The target is the bacterial 50S ribosomal protein L30.

Target sequence: MTKTTTGKGMGKMVRVTQVRSAIGGTTRQRESLRGLGLRRIGASAIVQDNPANRGLIRRVQHLLAVEE

Starting antibody Fv, numbered sequentially along each chain: VH: QVQLQQSGAELVKPGASVKLSCTPSGFSSSFLIIQWVKQRPEQGLEWIGRINLSNGDTKYDPKFQGKATITADTSSNTAYLQLSSLTSEDTAVYYCASRALLYGGDDSKQYWGQGTTVTVSS VL: DIEMTQSPSSLGVSVGEKVTMSCKSSQNLLDEKNKVNGLAWYQQKPGQSPKLLIYWASLRESGVPDRFTGTGSGTDFTLTISSVKAEDLAVYYCQQHYSTPRTFGAGTKLELK

The two are predicted to dock like this:
Amino acid sequence: MTKTTTGKGMGKMVRVTQVRSAIGGTTRQRESLRGLGLRRIGASAIVQDNPANRGLIRRVQHLLAVEE
Amino acid sequence: QVQLQQSGAELVKPGASVKLSCTPSGFSSSFLIIQWVKQRPEQGLEWIGRINLSNGDTKYDPKFQGKATITADTSSNTAYLQLSSLTSEDTAVYYCASRALLYGGDDSKQYWGQGTTVTVSS
Amino acid sequence: DIEMTQSPSSLGVSVGEKVTMSCKSSQNLLDEKNKVNGLAWYQQKPGQSPKLLIYWASLRESGVPDRFTGTGSGTDFTLTISSVKAEDLAVYYCQQHYSTPRTFGAGTKLELK
Repeated sequence: MTKTTTGKGMGKMVRVTQVRSAIGGTTRQRESLRGLGLRRIGASAIVQDNPANRGLIRRVQHLLAVEE
Repeated sequence: QVQLQQSGAELVKPGASVKLSCTPSGFSSSFLIIQWVKQRPEQGLEWIGRINLSNGDTKYDPKFQGKATITADTSSNTAYLQLSSLTSEDTAVYYCASRALLYGGDDSKQYWGQGTTVTVSS
Repeated sequence: DIEMTQSPSSLGVSVGEKVTMSCKSSQNLLDEKNKVNGLAWYQQKPGQSPKLLIYWASLRESGVPDRFTGTGSGTDFTLTISSVKAEDLAVYYCQQHYSTPRTFGAGTKLELK
């Protein structure tokens, strides 16, 4: 199955690494980390830079290092 | 129009230091990671390091630690590359490159500065 | 550090010819979770800054003609130009963007015969 021809979100990715603990965070913050595939300090994931993932990243941006 | 403006060419003596600048303009967001790349004559490209302009975080290739210092001025959104204790091995063109992250849109492509030539001669 | 080896170092071609060039990494660049390879191709024309052509091994950057195709996975990657134009004369570099520090190959120079 092919994605849309606009190309947004497709091919542009960011690397996110959890650099701070989620202890003391909200349920939404923990769910956002889970949605990014991050479970602990040091965990890293490559995710598409699309609206859904940007929402997740922004909610926990204080816990993350973001790279190209 | 999106661009990265780099400072002008430098002719310097061994042992001196130089500070090069890279100023983004026209990007739709301020979340930029500026990378620095060295190119010696006839020797390909070497990644020096990068700085996240939003928080000042840096990473370096270990080969450049002690030689290169990457900084930023958040008020002007300008990244700097300082090279210390210059030798003939530092004669090169130095490029900066970046793209907008986390703020989607068609302008998220990668842009390069025109390069700054540093010539170290005795 | 991940070493990147490109071959050939130079390549003579005629306009309209199909060309391929190789890039091999000392380590696996495949992210198993996302099924993507952290490999980019750059073009650098004489006197100009590098230009990103391909990232994630196979995805063209905006504005790059479709005659440029990246393929490969793991440690072996290929850039193909299906029908060379005069403006394609340049040095082509691969770069791994899988880990830090990012590293480039030594380049393949494309020249007219």

All structures and binding effects described here come from computation, not from laboratory measurement.

Trial 1. What does heavy-chain L102W with light-chain Y55Q do to the starting design, the first reference? L102, in CDR-H3, packs against target R54 and I57 and hydrogen-bonds through its backbone to D49 and R58. Framework Y55 rests on target K12.

Result: The predicted effect is neutral, so the reference stays. In a shifted pose, W102 keeps the packing but loses the hydrogen bonds, while Q55 bonds to target E68. Gains and losses may cancel.

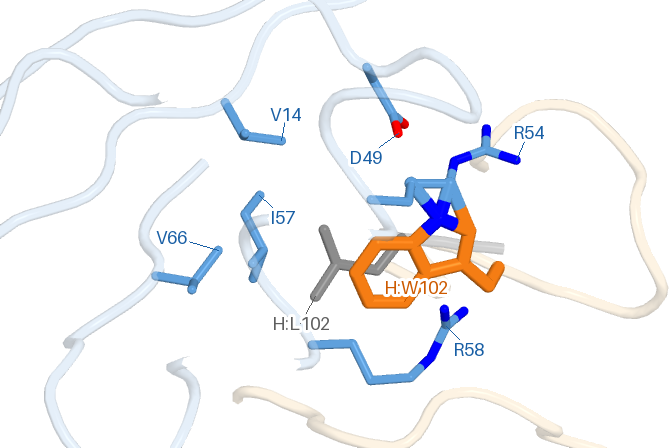
Heavy-chain L102W near target R54 and I57, with the old side chain gray, the new one orange and target residues blue. In every panel, a dashed line is a polar contact in that particular model; a bond that most other predictions lack is treated as absent in the text.

Trial 2. How does heavy-chain D106E with light-chain N34S fare? D106 grazes target K8, while N34, in CDR-L1, packs against target I46 and hydrogen-bonds to its backbone.

Result: Predicted binding is about the same, and neither change is kept. E106 finds no steady partner, and S34 retains only the packing, suggesting that the hydrogen bond is dispensable.

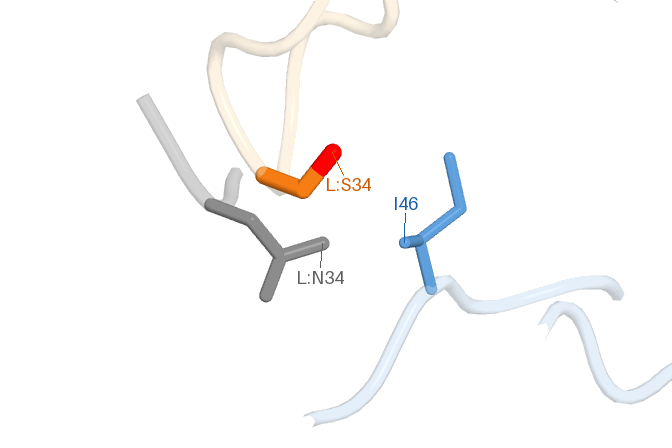
Light-chain N34S beside target I46.

Trial 3. What happens when light-chain Y55K puts a positive charge in place of the ring lying against target K12?

Result: The change is computed to be neutral and is dropped. The pose shifts and K55 forms a salt bridge with target E68, but light-chain N34 loses its bond to I46. An added charge pair need not bring a net gain.

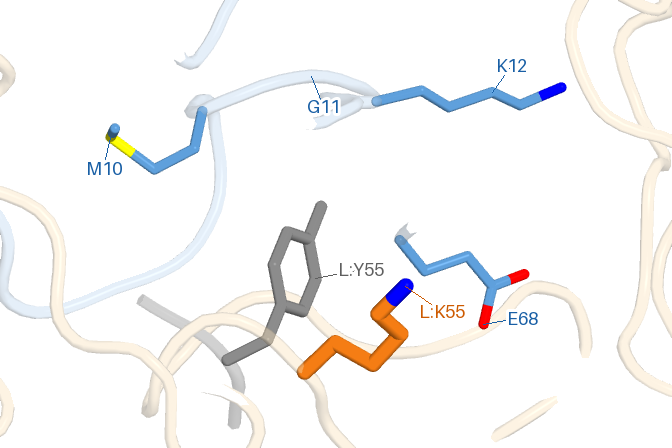
Light-chain Y55K with target K12 and E68.

Trial 4. What is the effect of heavy-chain I33H/Q110Y? I33, in CDR-H1, packs against target E67, and Q110, in CDR-H3, lightly touches E68.

Result: The pair is predicted to destabilize the complex and is discarded. No reliable pose emerges. The rings may crowd the end of the target chain, but neither can be singled out.

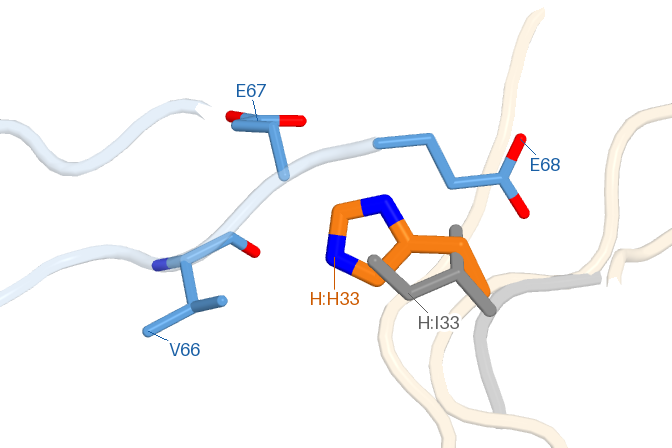
Heavy-chain I33H, overlaid on the reference pose, near target V66, E67 and E68.

Trial 5. How does heavy-chain S108D with light-chain Y55F compare? S108, in CDR-H3, just reaches target K12, the residue under Y55.

Result: This variant is predicted to bind worse and is set aside. Its pose is too uncertain for contacts to explain why. Position 55 tolerates glutamine and lysine, which casts some suspicion on the aspartate without isolating it.

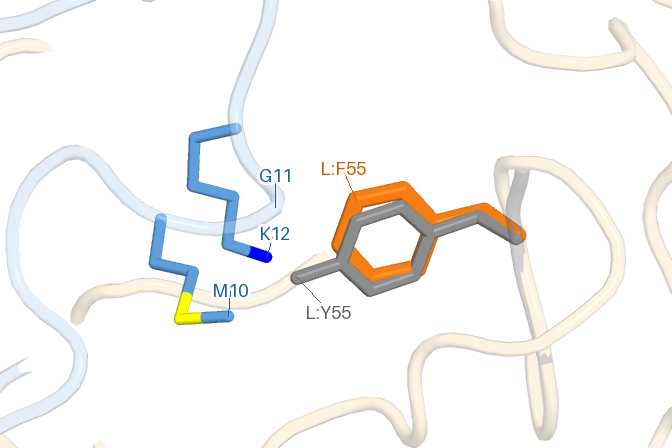
Light-chain Y55F, overlaid on the reference pose, near target M10, G11 and K12.

Trial 6. What follows from heavy-chain Y103G, which removes a CDR-H3 ring that only brushes target R54 and R58?

Result: The change is computed to be favorable and enters the reference. G103 stays marginal, but heavy-chain R99 gains a hydrogen bond to the target M13 backbone, while light-chain N34 loses its bond to I46. Glycine's flexibility may help the loop settle.

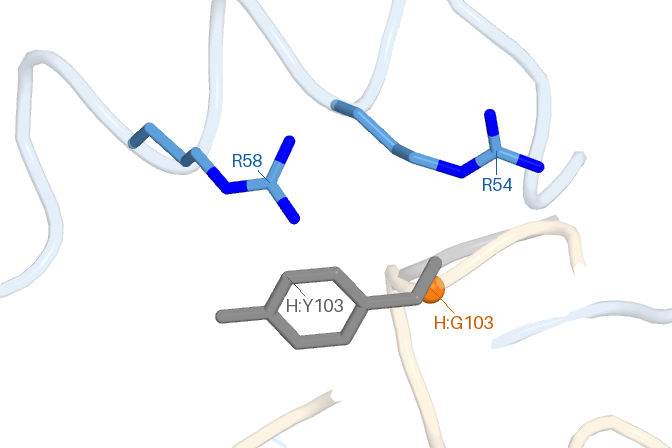
Heavy-chain Y103G near target R54 and R58.

Trial 7. What does heavy-chain R99L do? This CDR-H3 arginine packs against target K12 and E68 and bonds to the M13 backbone, with its charge close to that of K12.

Result: The predicted effect is strongly negative, and R99 stays. No trustworthy pose is found. Leucine removes the like-charge pairing, but arginine's reach, hydrogen bonding and attraction to E68 probably matter more.

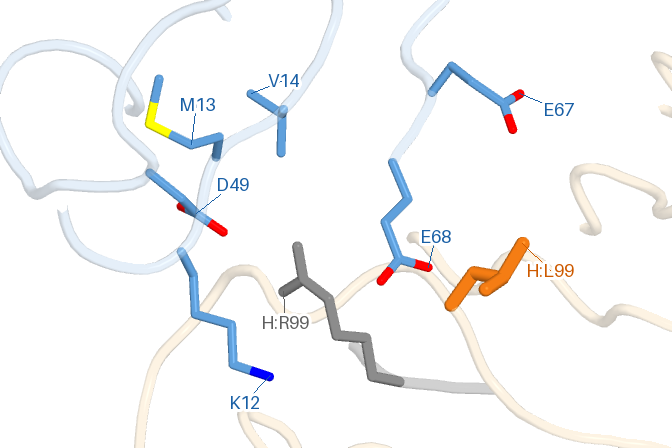
Heavy-chain R99L, overlaid on the reference pose, near target K12, M13 and E68.

Trial 8. How does heavy-chain L102F/G104S fare? L102 now packs against target V14, R54 and I57, with backbone bonds to D49 and R58. G104 grazes R54.

Result: Predicted binding hardly moves, and the reference stands. F102 covers much the same patch, its backbone bonding to D49 and R54, while S104 makes no lasting contact. Extra bulk seems to add little.

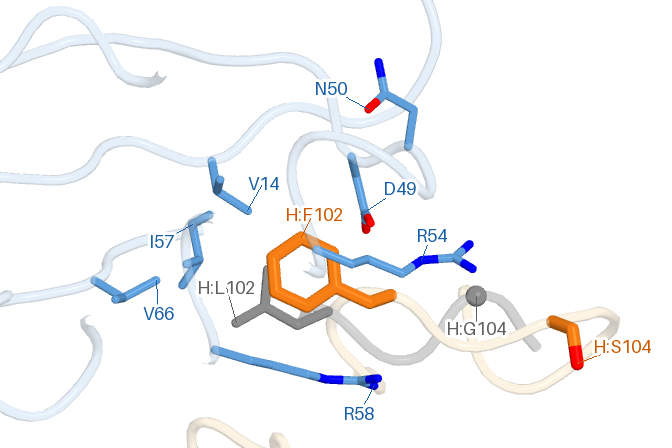
Heavy-chain L102F/G104S near target V14, D49, R54 and I57.

Trial 9. What comes of heavy-chain F31N, replacing a CDR-H1 ring that lies against target Q61 and V66?

Result: The computed effect is neutral, and F31 remains. The antibody adopts a different pose, with N31 packing against target V19 and R20 and hydrogen-bonding to R20 and the H62 backbone. These polar contacts may offset the lost ring.

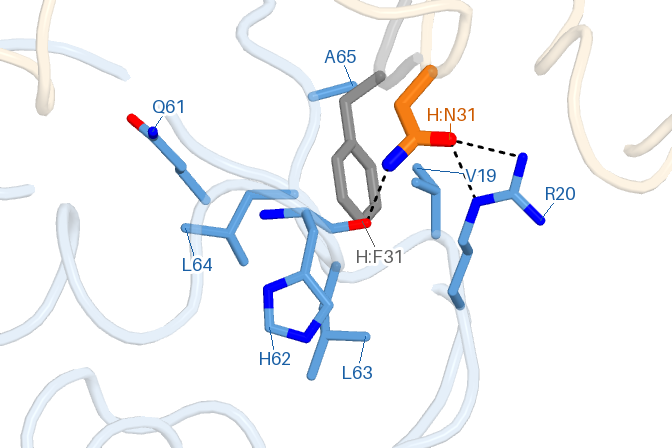
Heavy-chain F31N near target V19, R20 and H62, with the earlier binder overlaid on the new pose.

Trial 10. What does heavy-chain N52S with light-chain K35G do? N52, in CDR-H2, scarcely touches target V66, and K35, in CDR-L1, has no steady target contact.

Result: The pair is predicted to stabilize the complex and is carried forward. S52 only grazes target L64 and G35 has no regular partner, but the pose shifts. Heavy-chain N55 now bonds to target R20 and the L64 backbone, and heavy-chain D57 packs against V19, while several CDR-H3 hydrogen bonds disappear. Smaller side chains may let CDR-H2 approach, though the credit cannot be divided.

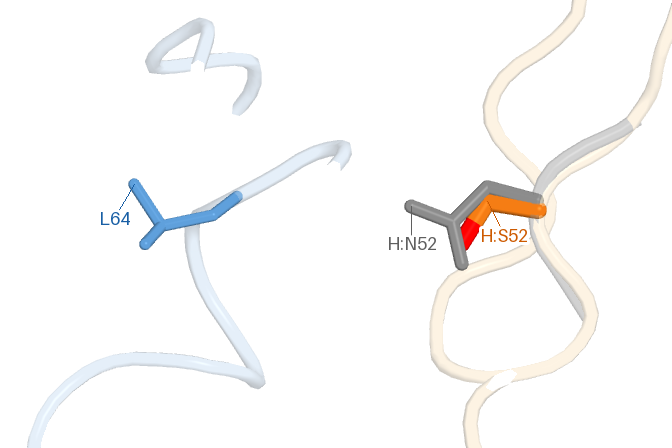
Heavy-chain N52S near target L64, with the earlier binder overlaid on the new pose.

Trial 11. What is the effect of heavy-chain L102I, at a leucine now resting on target I57 and V66?

Result: The variant is predicted to bind about as well and is not kept. I102 packs against target R54 and I57. As with tryptophan and phenylalanine, the site appears to accept varied hydrophobic shapes.

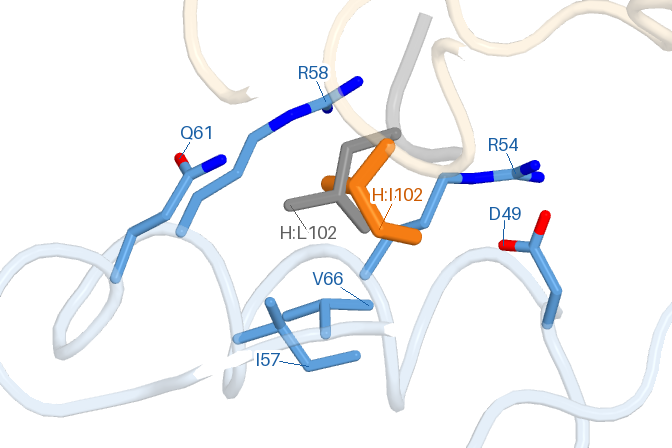
Heavy-chain L102I near target R54, I57 and V66.

Trial 12. How does heavy-chain F31W/L101V compare? F31 packs against target Q61, and L101, in CDR-H3, against V14, V66 and E67.

Result: The pair is computed to be unfavorable and is dropped. In a shifted pose, W31 lies on target R20 and H62, and V101 keeps only V66. Heavy-chain N55 and D57 lose the contacts gained in trial 10. The larger ring may displace CDR-H2, or valine may be too short.

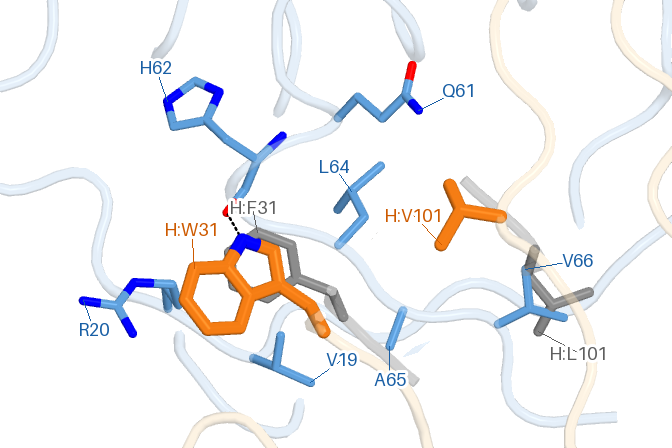
Heavy-chain F31W/L101V near target R20, H62 and V66, with the earlier binder overlaid on the new pose.

Trial 13. What happens with heavy-chain I33A/G104Q? I33 now only skims target A65, V66 and E67, and G104 has no steady contact.

Result: The predicted effect is positive, and both changes join the reference. The pose shifts, A33 forms a backbone-to-backbone hydrogen bond with target V66, and heavy-chain L32 packs along V66, E67 and E68. Heavy-chain F31 and L101 give up some packing. Alanine plausibly lets the loop reach the strand's edge, though Q104, which has no regular target partner, could contribute indirectly.

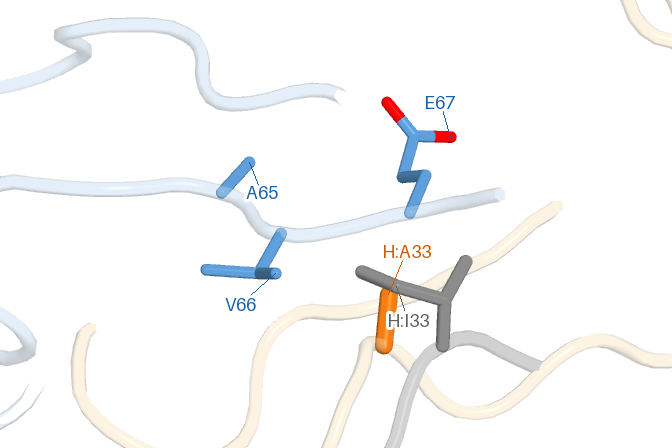
Heavy-chain I33A beside target A65, V66 and E67.

Trial 14. What does heavy-chain D57Y do? This CDR-H2 aspartate packs against target V19 and forms a salt bridge with R20.

Result: The variant is predicted to bind far worse, so D57 stays. Y57 packs against target V19 and A65, but the salt bridge is gone and heavy-chain L32 leaves V66, E67 and E68. Both lost charge and added bulk may be responsible.

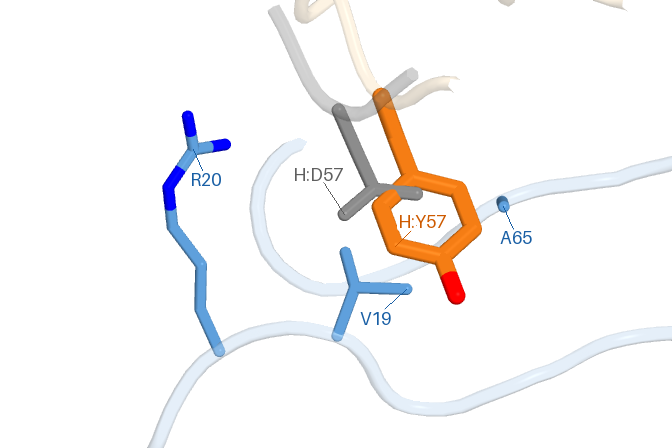
Heavy-chain D57Y near target V19, R20 and A65.

Trial 15. What follows from heavy-chain S30L, at a CDR-H1 serine that hydrogen-bonds to target Q61?

Result: The change is predicted to stabilize the complex and is kept. L30 packs against target I57 and Q61, heavy-chain L101 leaves I57, and the backbone of heavy-chain G105 bonds to R54. Covering this partly hydrophobic helix face probably outweighs the serine's hydrogen bond.

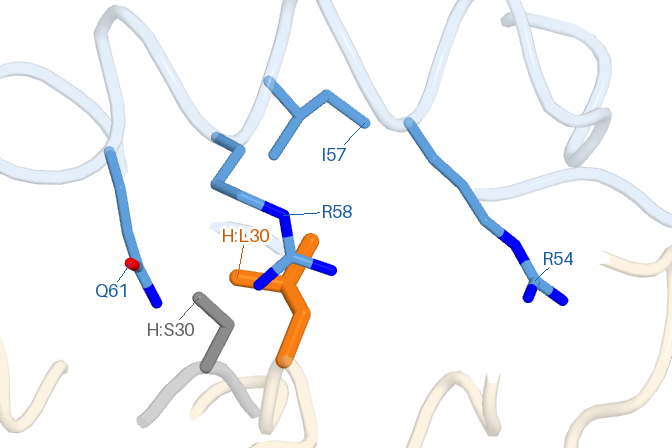
Heavy-chain S30L near target I57 and Q61.

The best design overall carries heavy-chain S30L/I33A/N52S/Y103G/G104Q and light-chain K35G. It is predicted to bind far better than the start, with a confidently modelled interface.

Final sequence: VH: QVQLQQSGAELVKPGASVKLSCTPSGFSSLFLAIQWVKQRPEQGLEWIGRISLSNGDTKYDPKFQGKATITADTSSNTAYLQLSSLTSEDTAVYYCASRALLGQGDDSKQYWGQGTTVTVSS VL: DIEMTQSPSSLGVSVGEKVTMSCKSSQNLLDEKNGVNGLAWYQQKPGQSPKLLIYWASLRESGVPDRFTGTGSGTDFTLTISSVKAEDLAVYYCQQHYSTPRTFGAGTKLELK

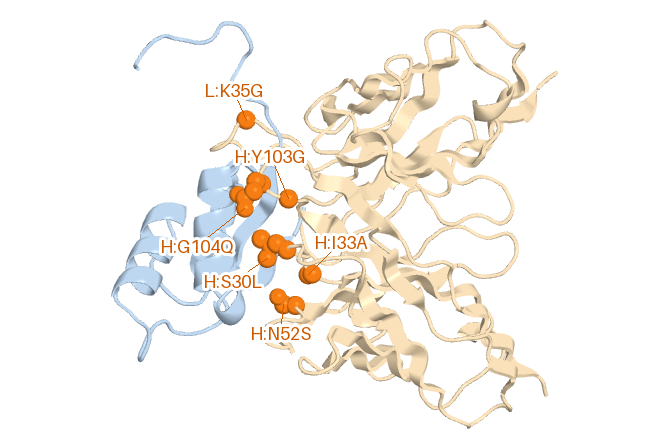
The final complex, with the target pale blue, the binder pale orange and side chains that differ from the start as orange spheres.

For this target, the predictions favor a close approach to the strand from L64 to E67. Small residues at heavy-chain 33 and 52 hydrogen-bond to its backbone, although each arrives with a companion change. They also favor leucine at heavy-chain 30 against target I57 and Q61, with heavy-chain L32 lying along V66 to E68. A flexible glycine at heavy-chain 103 suits CDR-H3, whose backbone bonds to target R54, while position 102 tolerates several hydrophobic side chains.

Arginines meet the target's acidic end: heavy-chain R50 and light-chain R102 pair with E67, and heavy-chain R99 with E68. Heavy-chain N55 and D57 supply compact polar groups near target V19 and R20, and light-chain V36 and W56 cover hydrophobic M13, with W56 also reaching I46.

The predictions argue most strongly against leucine at heavy-chain 99 and tyrosine at heavy-chain 57. Larger rings at heavy-chain 31, 33 and 110, valine at heavy-chain 101, and heavy-chain S108D with light-chain Y55F also warrant caution, though these are seen only in pairs.